A lone tryptophan, set in a strand among aromatic and aliphatic neighbors, marked the site on the target, a bacterial lactoylglutathione lyase. The binder was a helical miniprotein of 85 residues. None of the binders was made or assayed, so every structure and outcome here is a computed prediction.

Target sequence: MRLHHIGKVVSNLEEAVEYYKSTFGFSKLDEPVIDPIQKVEVCFVEMGLGRDLTIELIKPVSEDSPVSKFLSQGGGLHHLCFEVDDIHEAIKTLRAKGSLIFGEPVPGKGHKDQLTVWLYTSEKELVELVEKEKK

Starting binder: MKDIEDMSIDELKERIMDLLDYIEENGVDTKELRKELKKLLDQLVDKRFGDDPDEGGPLQFFIESMFYNPKYFNLDSIREFVKVV

The predicted pose of the binder on its target:
């Protein structure tokens, strides 16, 4: 299990990208991608050419996005995402440790269609898992 | 029937579990039943965490995600959610 990214909810993607670039020297990884299911637009910025830290910047695309209420309360750091080798084995382990798993793994549009799943830990933390890309 | 806003946390949990049982036992999954289920879940979170919206945020994210994406909607996950709240 490896840290994949930190998710951050922001009101303006372009301004947030510029903030990380100018303040910390991060680089924009790719163009923003719309996830129509989560009703968000996401853009990744990375430190150390993607070897150290990646931030997923997240903006709601409508008032009924799952992150709109969070944004109205100030936004900011939203979730950790961990990369796992086998998402089904990770789910089995984490469920046994008291995590609530959000349905079944699905391909993530912002993750090159790699399988993703949300979970809520026994310490009330929102976490995302992403299955490692198979070569 | 008691107004949803007047239900206690235990009453809301019982009503949600009864509705989940009805959907599963009858193989009936209608737009109206999903709308009622969402209303009950929203009220459960609001009543449990209305004084602490920061703890309710991840749970509200669960509800919105579950009902917007047919692939996320899962009766067993909702049963486990009710136990956590």
């Amino acid at each position: 299990m490896r840290l994949h990214h930190i998710g951050k909810v922001v009101s303006n993607l372009e301004e947030a990208v510029e903030y990380y670039k100018s303040t910390f020297g991060f680089s924009k990884l790719d163009e923003p991608v719309i996830d129509p299911i989560q009703k968000v637009e996401v853009c990744f910025v990375e430190m150390g050419l993607g070897r150290d830290l990646t931030i997923e910047l997240i903006k709601p695309v409508s008032e009924d996005s799952p992150v709109s209420k969070f944004l109205s309360q100030g936004g900011g750091l939203h979730h950790l995402c961990f990369e796992v080798d086998d998402i089904h084995e990770a789910i089995k382990t984490l469920r046994a440790k008291g995590s609530l798993i959000f349905g079944e793994p699905v391909p993530g549009k912002g993750h090159k269609d790699q399988l993703t799943v949300w979970l809520y830990t026994s310490e009330k933390e929102l976490v995302e898992l992403v299955e490692k890309e198979k070569k | 029937m008691k107004d949803i806003e007047d239900m206690s946390i235990d009453e809301l949990k019982e009503r949600i579990m009864d509705l989940l049982d009805y959907i599963e036992e009858n193989g009936v999954d209608t737009k109206e039943l999903r709308k009622e289920l969402k209303k009950l879940l929203d009220q459960l979170v609001d009543k449990r965490f209305g004084d602490d919206p920061d703890e309710g945020g991840p749970l509200q994210f669960f509800i919105e995600s579950m009902f917007y994406n047919p692939k996320y909607f899962n009766l067993d996950s909702i049963r486990e959610f009710v136990k956590v709240v």

The binder's third helix lay against the target's Trp118, Phe102, Tyr120 and Leu126, with flanking loops and a fourth helix extending the interface. Each trial altered the best design so far, called the reference.

## Trial 1: Y68N

Y68N was a predicted improvement on the reference and was carried forward. In the binder's third helix, tyrosine had rested against the target's Lys39 and Asp64. Asparagine hydrogen-bonded to the Asp64 backbone, while its own backbone bonded to Lys39, suggesting that a compact polar residue suited this edge. The binder's Tyr72 also reached the target's Trp118.

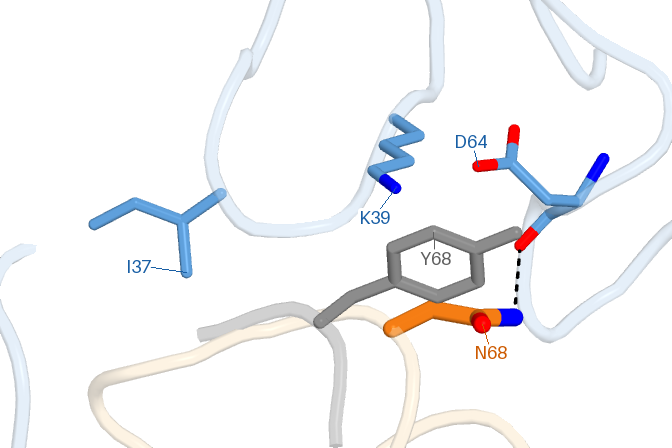
Y68N, with the old side chain in gray, the new one in orange, and the target's Ile37, Lys39 and Asp64 in blue. The close-ups each come from a single predicted structure, whose polar contacts are dashed; some don't hold up in repeat predictions, and the text doesn't count them.

## Trial 2: P58L+F61R

Carrying P58L+F61R, the binder was severely impaired in predicted binding. In the third helix, Pro58 had contacted the target's Tyr120 and Leu126, and Phe61 had nestled among its Pro66, Val67, His78, Phe102, Trp118 and Leu126. The variant could not be placed reliably. Burying a charge in that largely nonpolar pocket was a plausible cause, though the substitutions were not separated.

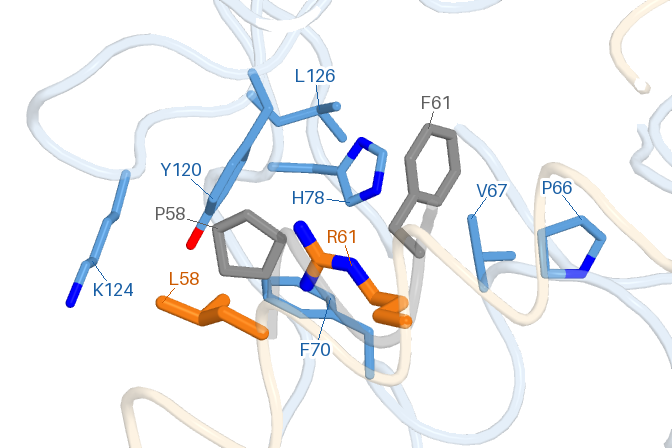
P58L+F61R near the target's Pro66, Val67, His78, Tyr120 and Leu126.

## Trial 3: F49D

The complex bearing F49D was predicted to be looser than the reference. Phe49, in the binder's second helix, had only grazed the target's Lys124, and aspartate held no lasting contact. The binder's Arg48 now lay near Lys124, a possible source of repulsion.

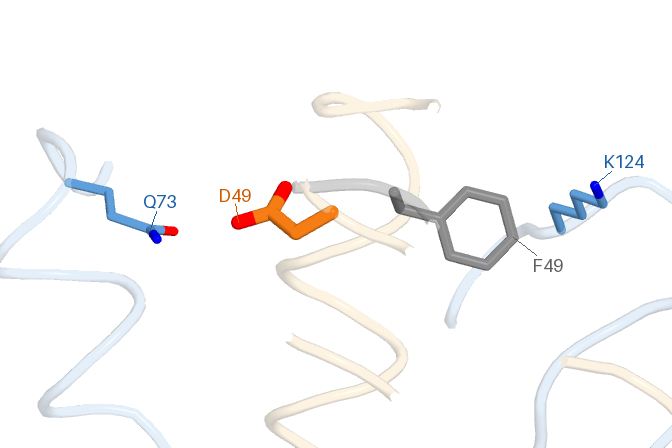
F49D with the target's Gln73 and Lys124.

## Trial 4: E64M+Y72F

The binder with E64M+Y72F was a weaker predicted hit than the reference. Methionine, in the third helix, kept glutamate's contact with the target's Pro66 and added the target's Asp64. At loop position 72, phenylalanine still met the target's Val106 and Trp118 and gained Phe102, but lacked tyrosine's hydrogen bond to Gln38. The binder's Phe61 also lost Phe102. Either substitution could have been responsible.

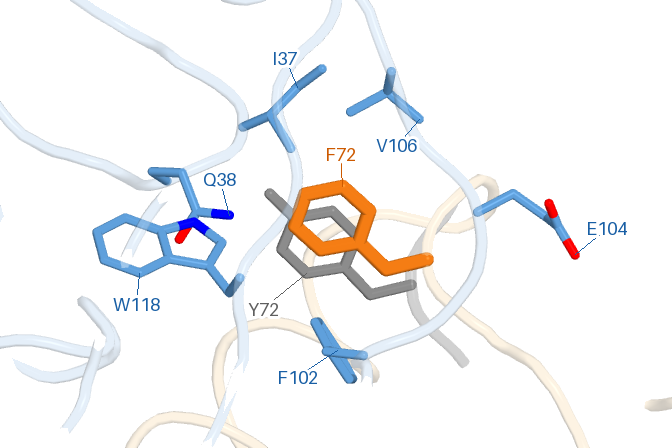
Y72F among the target's Gln38, Phe102, Val106 and Trp118.

## Trial 5: F49S

F49S underperformed the reference in predicted binding, and its position on the target was uncertain. Losing a glancing contact with the target's Lys124 hardly explained this. Since both serine and aspartate fared worse, the phenylalanine may have supported the binder's own structure.

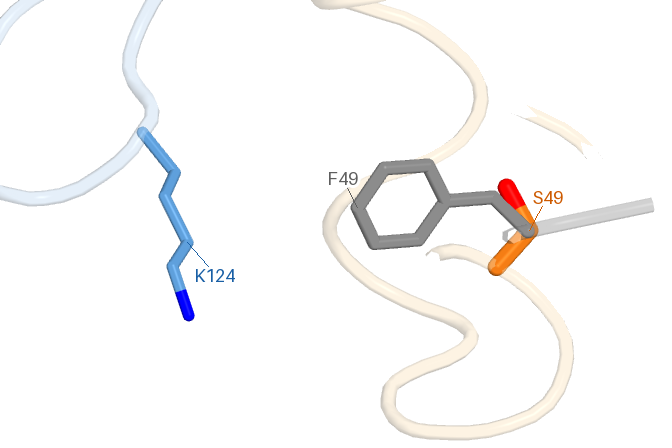
F49S with the target's Lys124.

## Trial 6: S65I

Applied to the reference, S65I was about neutral for predicted binding and was not retained. Serine, in the third helix, had brushed the target's Gln38, Pro66 and Phe102. Isoleucine sat more firmly against Gln38 and Pro66, but the added nonpolar contact brought no evident gain.

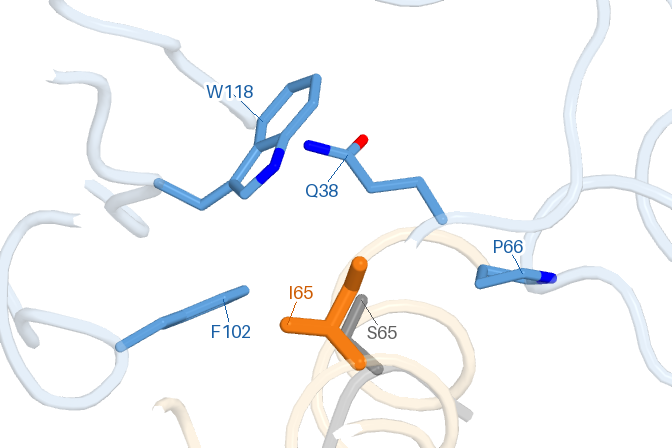
S65I beside the target's Gln38, Pro66, Phe102 and Trp118.

## Trial 7: F62L+E64D+N74T

F62L+E64D+N74T improved on the reference in predicted binding and replaced it. Phe62, in the third helix, had lain on the target's Leu100 and Phe102. Leucine instead met Phe102, Trp118, Tyr120 and Leu126, perhaps fitting this hydrophobic surface better than a rigid ring. Aspartate kept the contact with the target's Pro66, and threonine, in the loop, added Glu104 to asparagine's contact with Gly103.

The binder's Ser65 backbone also gained a hydrogen bond to the target's Gln38, and its Tyr72 bonded to the Phe102 backbone. No single substitution could be credited.

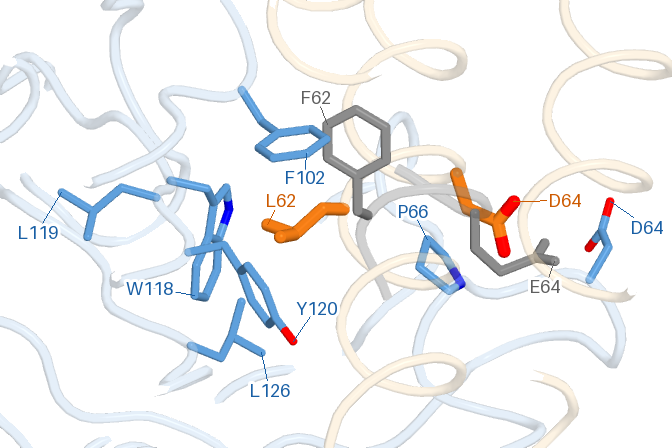
F62L+E64D with the target's Pro66, Phe102, Trp118, Tyr120 and Leu126.

## Trial 8: E55R+P58G+Y72F

With E55R+P58G+Y72F, the binder's predicted binding was greatly impaired. Reversing the charge at loop position 55 removed a salt bridge to the target's Lys124. Glycine gave up proline's contact with the target's Tyr120, and phenylalanine lost tyrosine's hydrogen bonds to the backbones of Phe102, Glu104 and Trp118. The binder's Asp51 also lost its salt bridge to the target's Lys69. Any of these losses could have contributed.

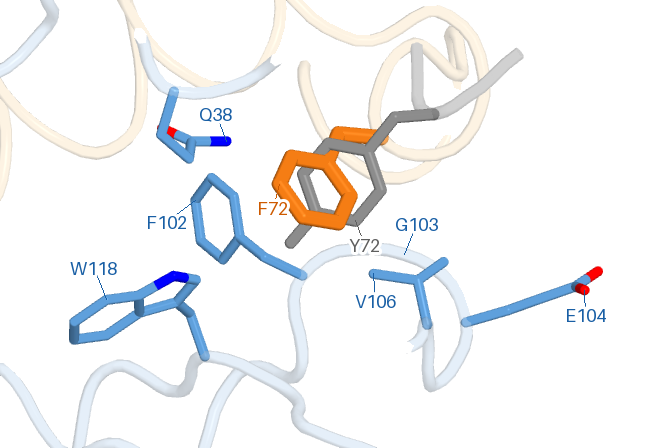
Y72F near the target's Phe102, Glu104, Val106 and Trp118, with the old binder superimposed on the new pose.

## Trial 9: D54P

The modelled complex with D54P was much looser than the reference. The backbone of this binder loop residue had hydrogen-bonded to the target's Tyr120, whereas proline made no persistent contact. The salt bridges from the binder's Asp51 and Glu55 to the target's Lys69 and Lys124 vanished too. Proline lacks an amide hydrogen and restricts the backbone, so it probably distorted the loop.

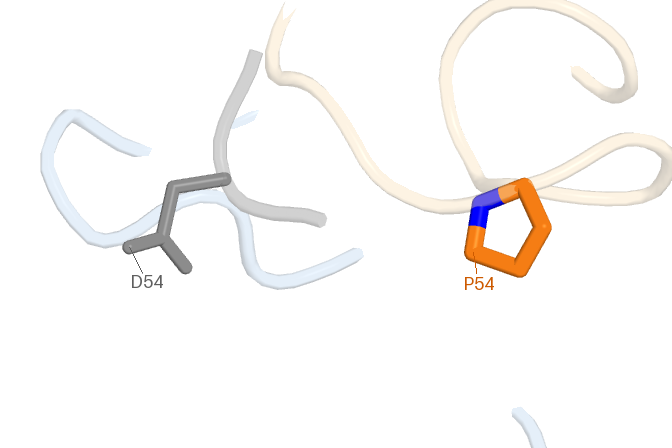
D54P with the old binder superimposed on the new pose and no target residue near enough to show.

## Trial 10: D64W

D64W gave a far weaker predicted hit than the reference. Aspartate had contacted the target's Pro66, and tryptophan spread onto the target's Asp64 and Ser65 as well. However, hydrogen bonds from the binder's Ser65 backbone to Gln38 and from its Tyr72 to the Phe102 backbone were lost. The bulky ring may have shifted the third helix.

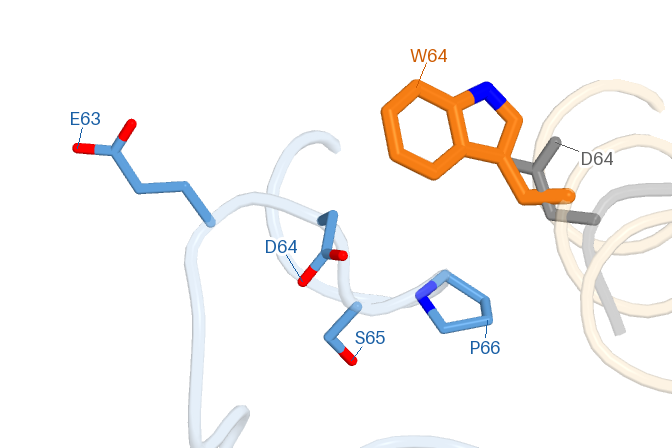
D64W beside the target's Glu63, Asp64, Ser65 and Pro66.

## Trial 11: K71E+E80Q

The pair K71E+E80Q fell short of the reference in predicted binding. In the fourth helix, glutamine traded Glu80's salt bridge with the target's Arg95 for contact with Leu100. At loop position 71, glutamate replaced a lysine that had skimmed the target's Glu104, and the adjacent binder Tyr72 lost its backbone bond to that residue. Both charge changes were plausible causes.

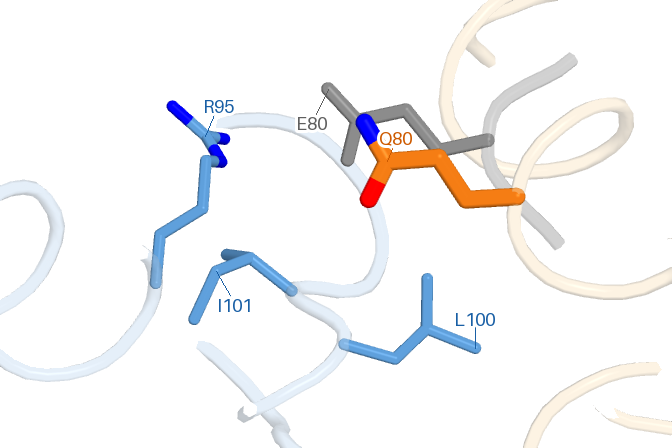
E80Q with the target's Arg95, Leu100 and Ile101.

## Trial 12: Y72R

Y72R favored predicted binding and became the reference. Arginine gave up tyrosine's contacts with the target's Phe102, Val117 and Trp118, but stayed against Gly103 and Val106 and kept the backbone bond to Glu104. It also hydrogen-bonded to both the side chain and backbone of Thr116. This loop position seemed to reward a side chain able to donate hydrogen bonds, which phenylalanine could not do.

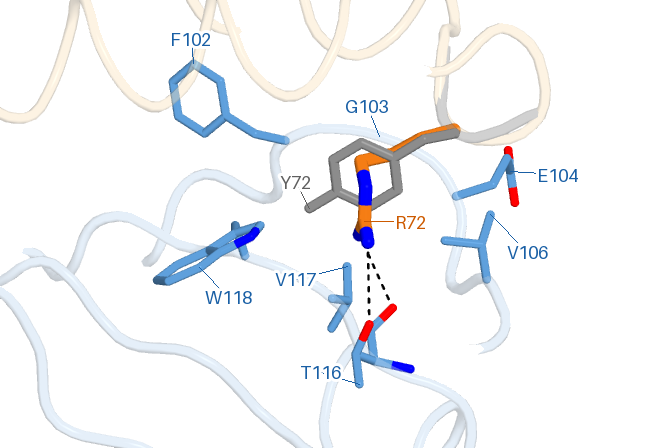
Y72R among the target's Gly103, Glu104, Val106, Thr116 and Trp118.

## Trial 13: F73M

F73M brought no appreciable predicted change from the reference and was set aside. Neither side chain at this binder loop position stayed in contact with the target, which probably explained why one hydrophobic residue could stand in for another.

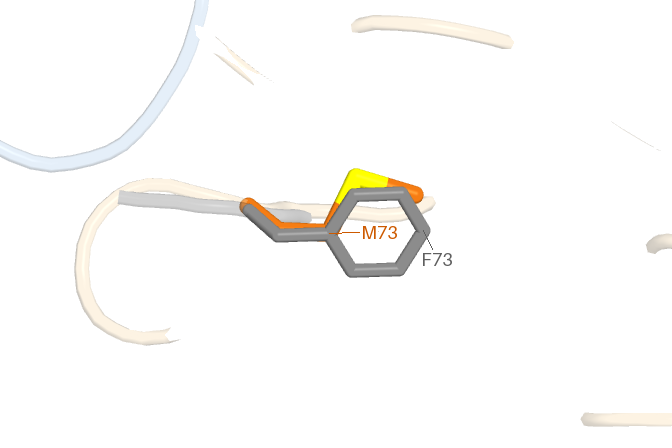
F73M, with no target residue within drawing range.

## Trial 14: L59I+S65T

Carrying L59I+S65T, the binder was improved in predicted binding, and both substitutions were kept. Both lay in the third helix. Isoleucine preserved leucine's contact with the target's Tyr120. Threonine retained the backbone bond to the target's Gln38 but exchanged serine's side-chain hydrogen bond for packing.

The binder's Ile63 now reached the target's Phe102, and its Asp51 settled against Lys69 and bonded through its backbone to Gln73. The two branched residues may have subtly reseated the helix, though their shares were unknown.

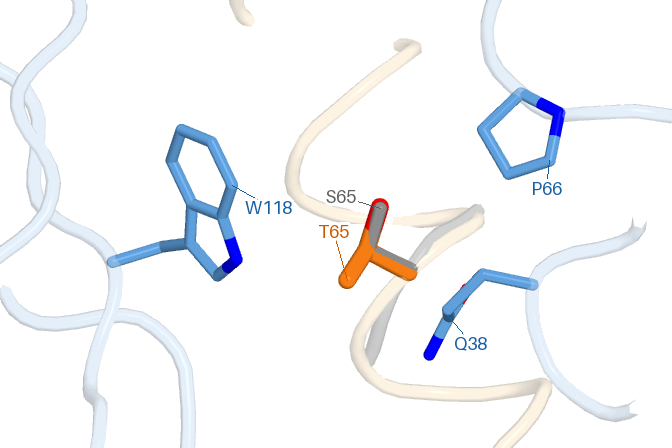
S65T beside the target's Gln38, Pro66 and Trp118.

## Trial 15: T65Q+T74L+F81H

The complex bearing T65Q+T74L+F81H was expected to be far looser than the reference. Glutamine kept the backbone bond to the target's Gln38 but leaned on Trp118, while leucine retained threonine's contacts with Gly103 and Glu104. In the fourth helix, histidine scarcely reached the target's Phe102, which phenylalanine had covered. The binder's Ile63 lost Phe102 too, and its Asn68 lost a hydrogen bond to Gln38. Poorer burial of Phe102 was one possible explanation.

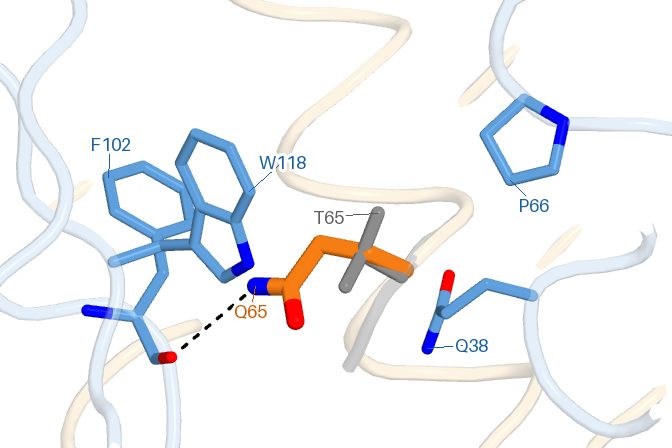
T65Q near the target's Gln38, Pro66, Phe102 and Trp118.

## Trial 16: S8T+T65F

The binder with S8T+T65F was a comparable predicted hit, and the reference stood. Position 8, in an early loop, made no sustained target contact with either residue. Phenylalanine kept threonine's interactions with the target's Gln38 and added Trp118. As with isoleucine earlier, extra bulk at position 65 seemed tolerated but unrewarded.

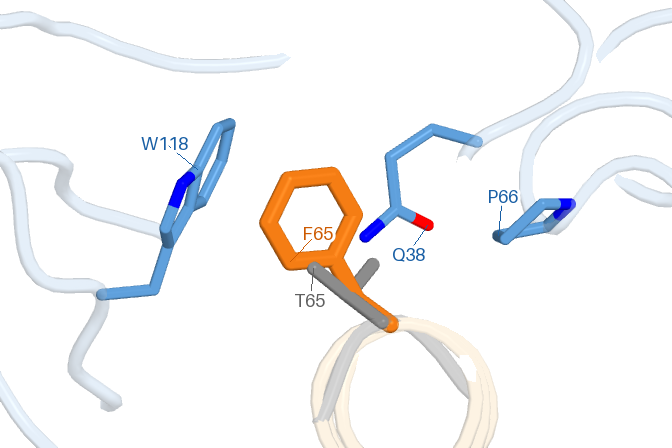
T65F with the target's Gln38, Pro66 and Trp118.

## Trial 17: I59K

I59K underperformed the reference in predicted binding. Lysine still lay against the target's Tyr120, but the binder's Asp51 lost its hold on the target's Lys69 and Gln73. The binder's Phe49 gained contact with Leu100 and Tyr120, suggesting that a charge in place of leucine or isoleucine rearranged the region around the acidic loop.

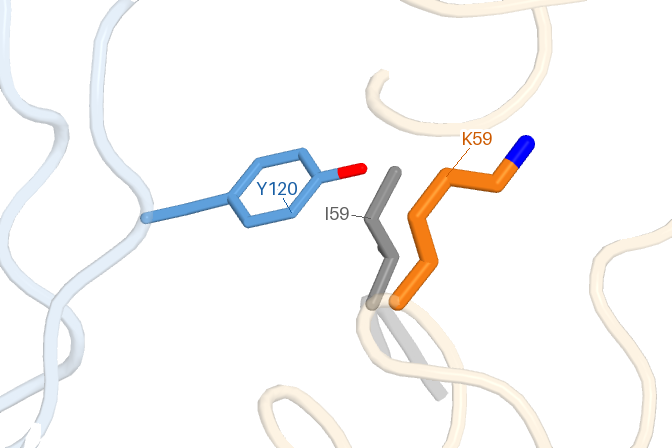
I59K beside the target's Tyr120.

## Trial 18: D51S+S77N

Applied to the reference, D51S+S77N disfavored predicted binding. Serine at loop position 51 lost aspartate's salt bridge to the target's Lys69 and the backbone bond to Gln73. In the fourth helix, asparagine kept Ser77's hydrogen bond to the target's Gly103 backbone, but lost the bond to the Ile101 backbone and the contact with Phe102. The two effects could not be separated.

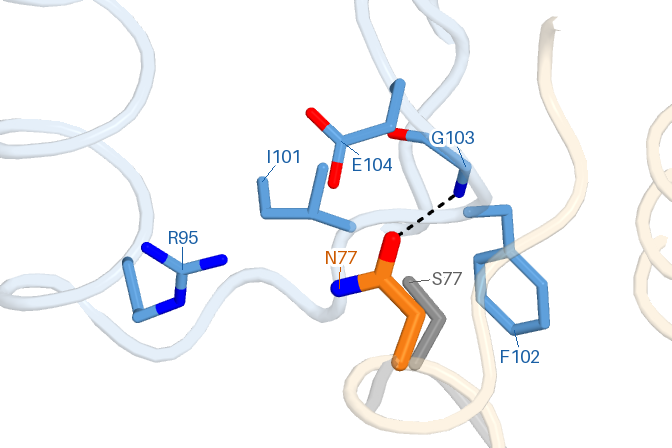
S77N with the target's Ile101, Phe102 and Gly103.

## The final design

The best design came from trial 14 and carried L59I+F62L+E64D+S65T+Y68N+Y72R+N74T. Its predicted binding was far better than that of the starting binder, and its interface was modelled with confidence.

Final sequence: MKDIEDMSIDELKERIMDLLDYIEENGVDTKELRKELKKLLDQLVDKRFGDDPDEGGPIQFLIDTMFNNPKRFTLDSIREFVKVV

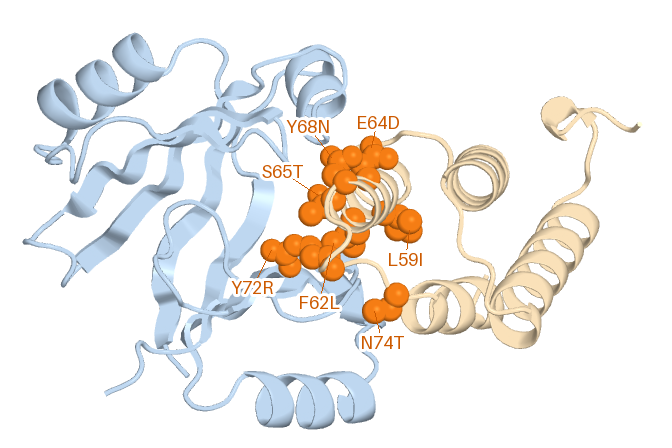
The whole final complex, with the target in pale blue, the binder in pale orange, and side chains changed from the start as orange spheres.

## What the target wanted

The predictions favored a hydrophobic center, with the binder's Ile59, Phe61 and Leu62 covering the target's Phe102, Trp118, Tyr120 and Leu126, and its Ile63, Met66 and Phe81 adding to the cover on Phe102.

Around that center, they favored polar residues with specific partners. The binder's Arg72 bonded to the target's Thr116, its Asn68 to Gln38, and its Ser77 to the backbone of Ile101 and Gly103. Acidic residues at binder positions 51, 55 and 80 matched the target's Lys69, Lys124 and Arg95. Support for those acids, and for Phe61 and Ser77, came from combined substitutions and was less certain.

The predictions argued against positive charge in the hydrophobic center, proline at binder position 54, tryptophan at 64, and small polar replacements for Phe49. Larger hydrophobic residues at position 65 added contact without a predicted benefit.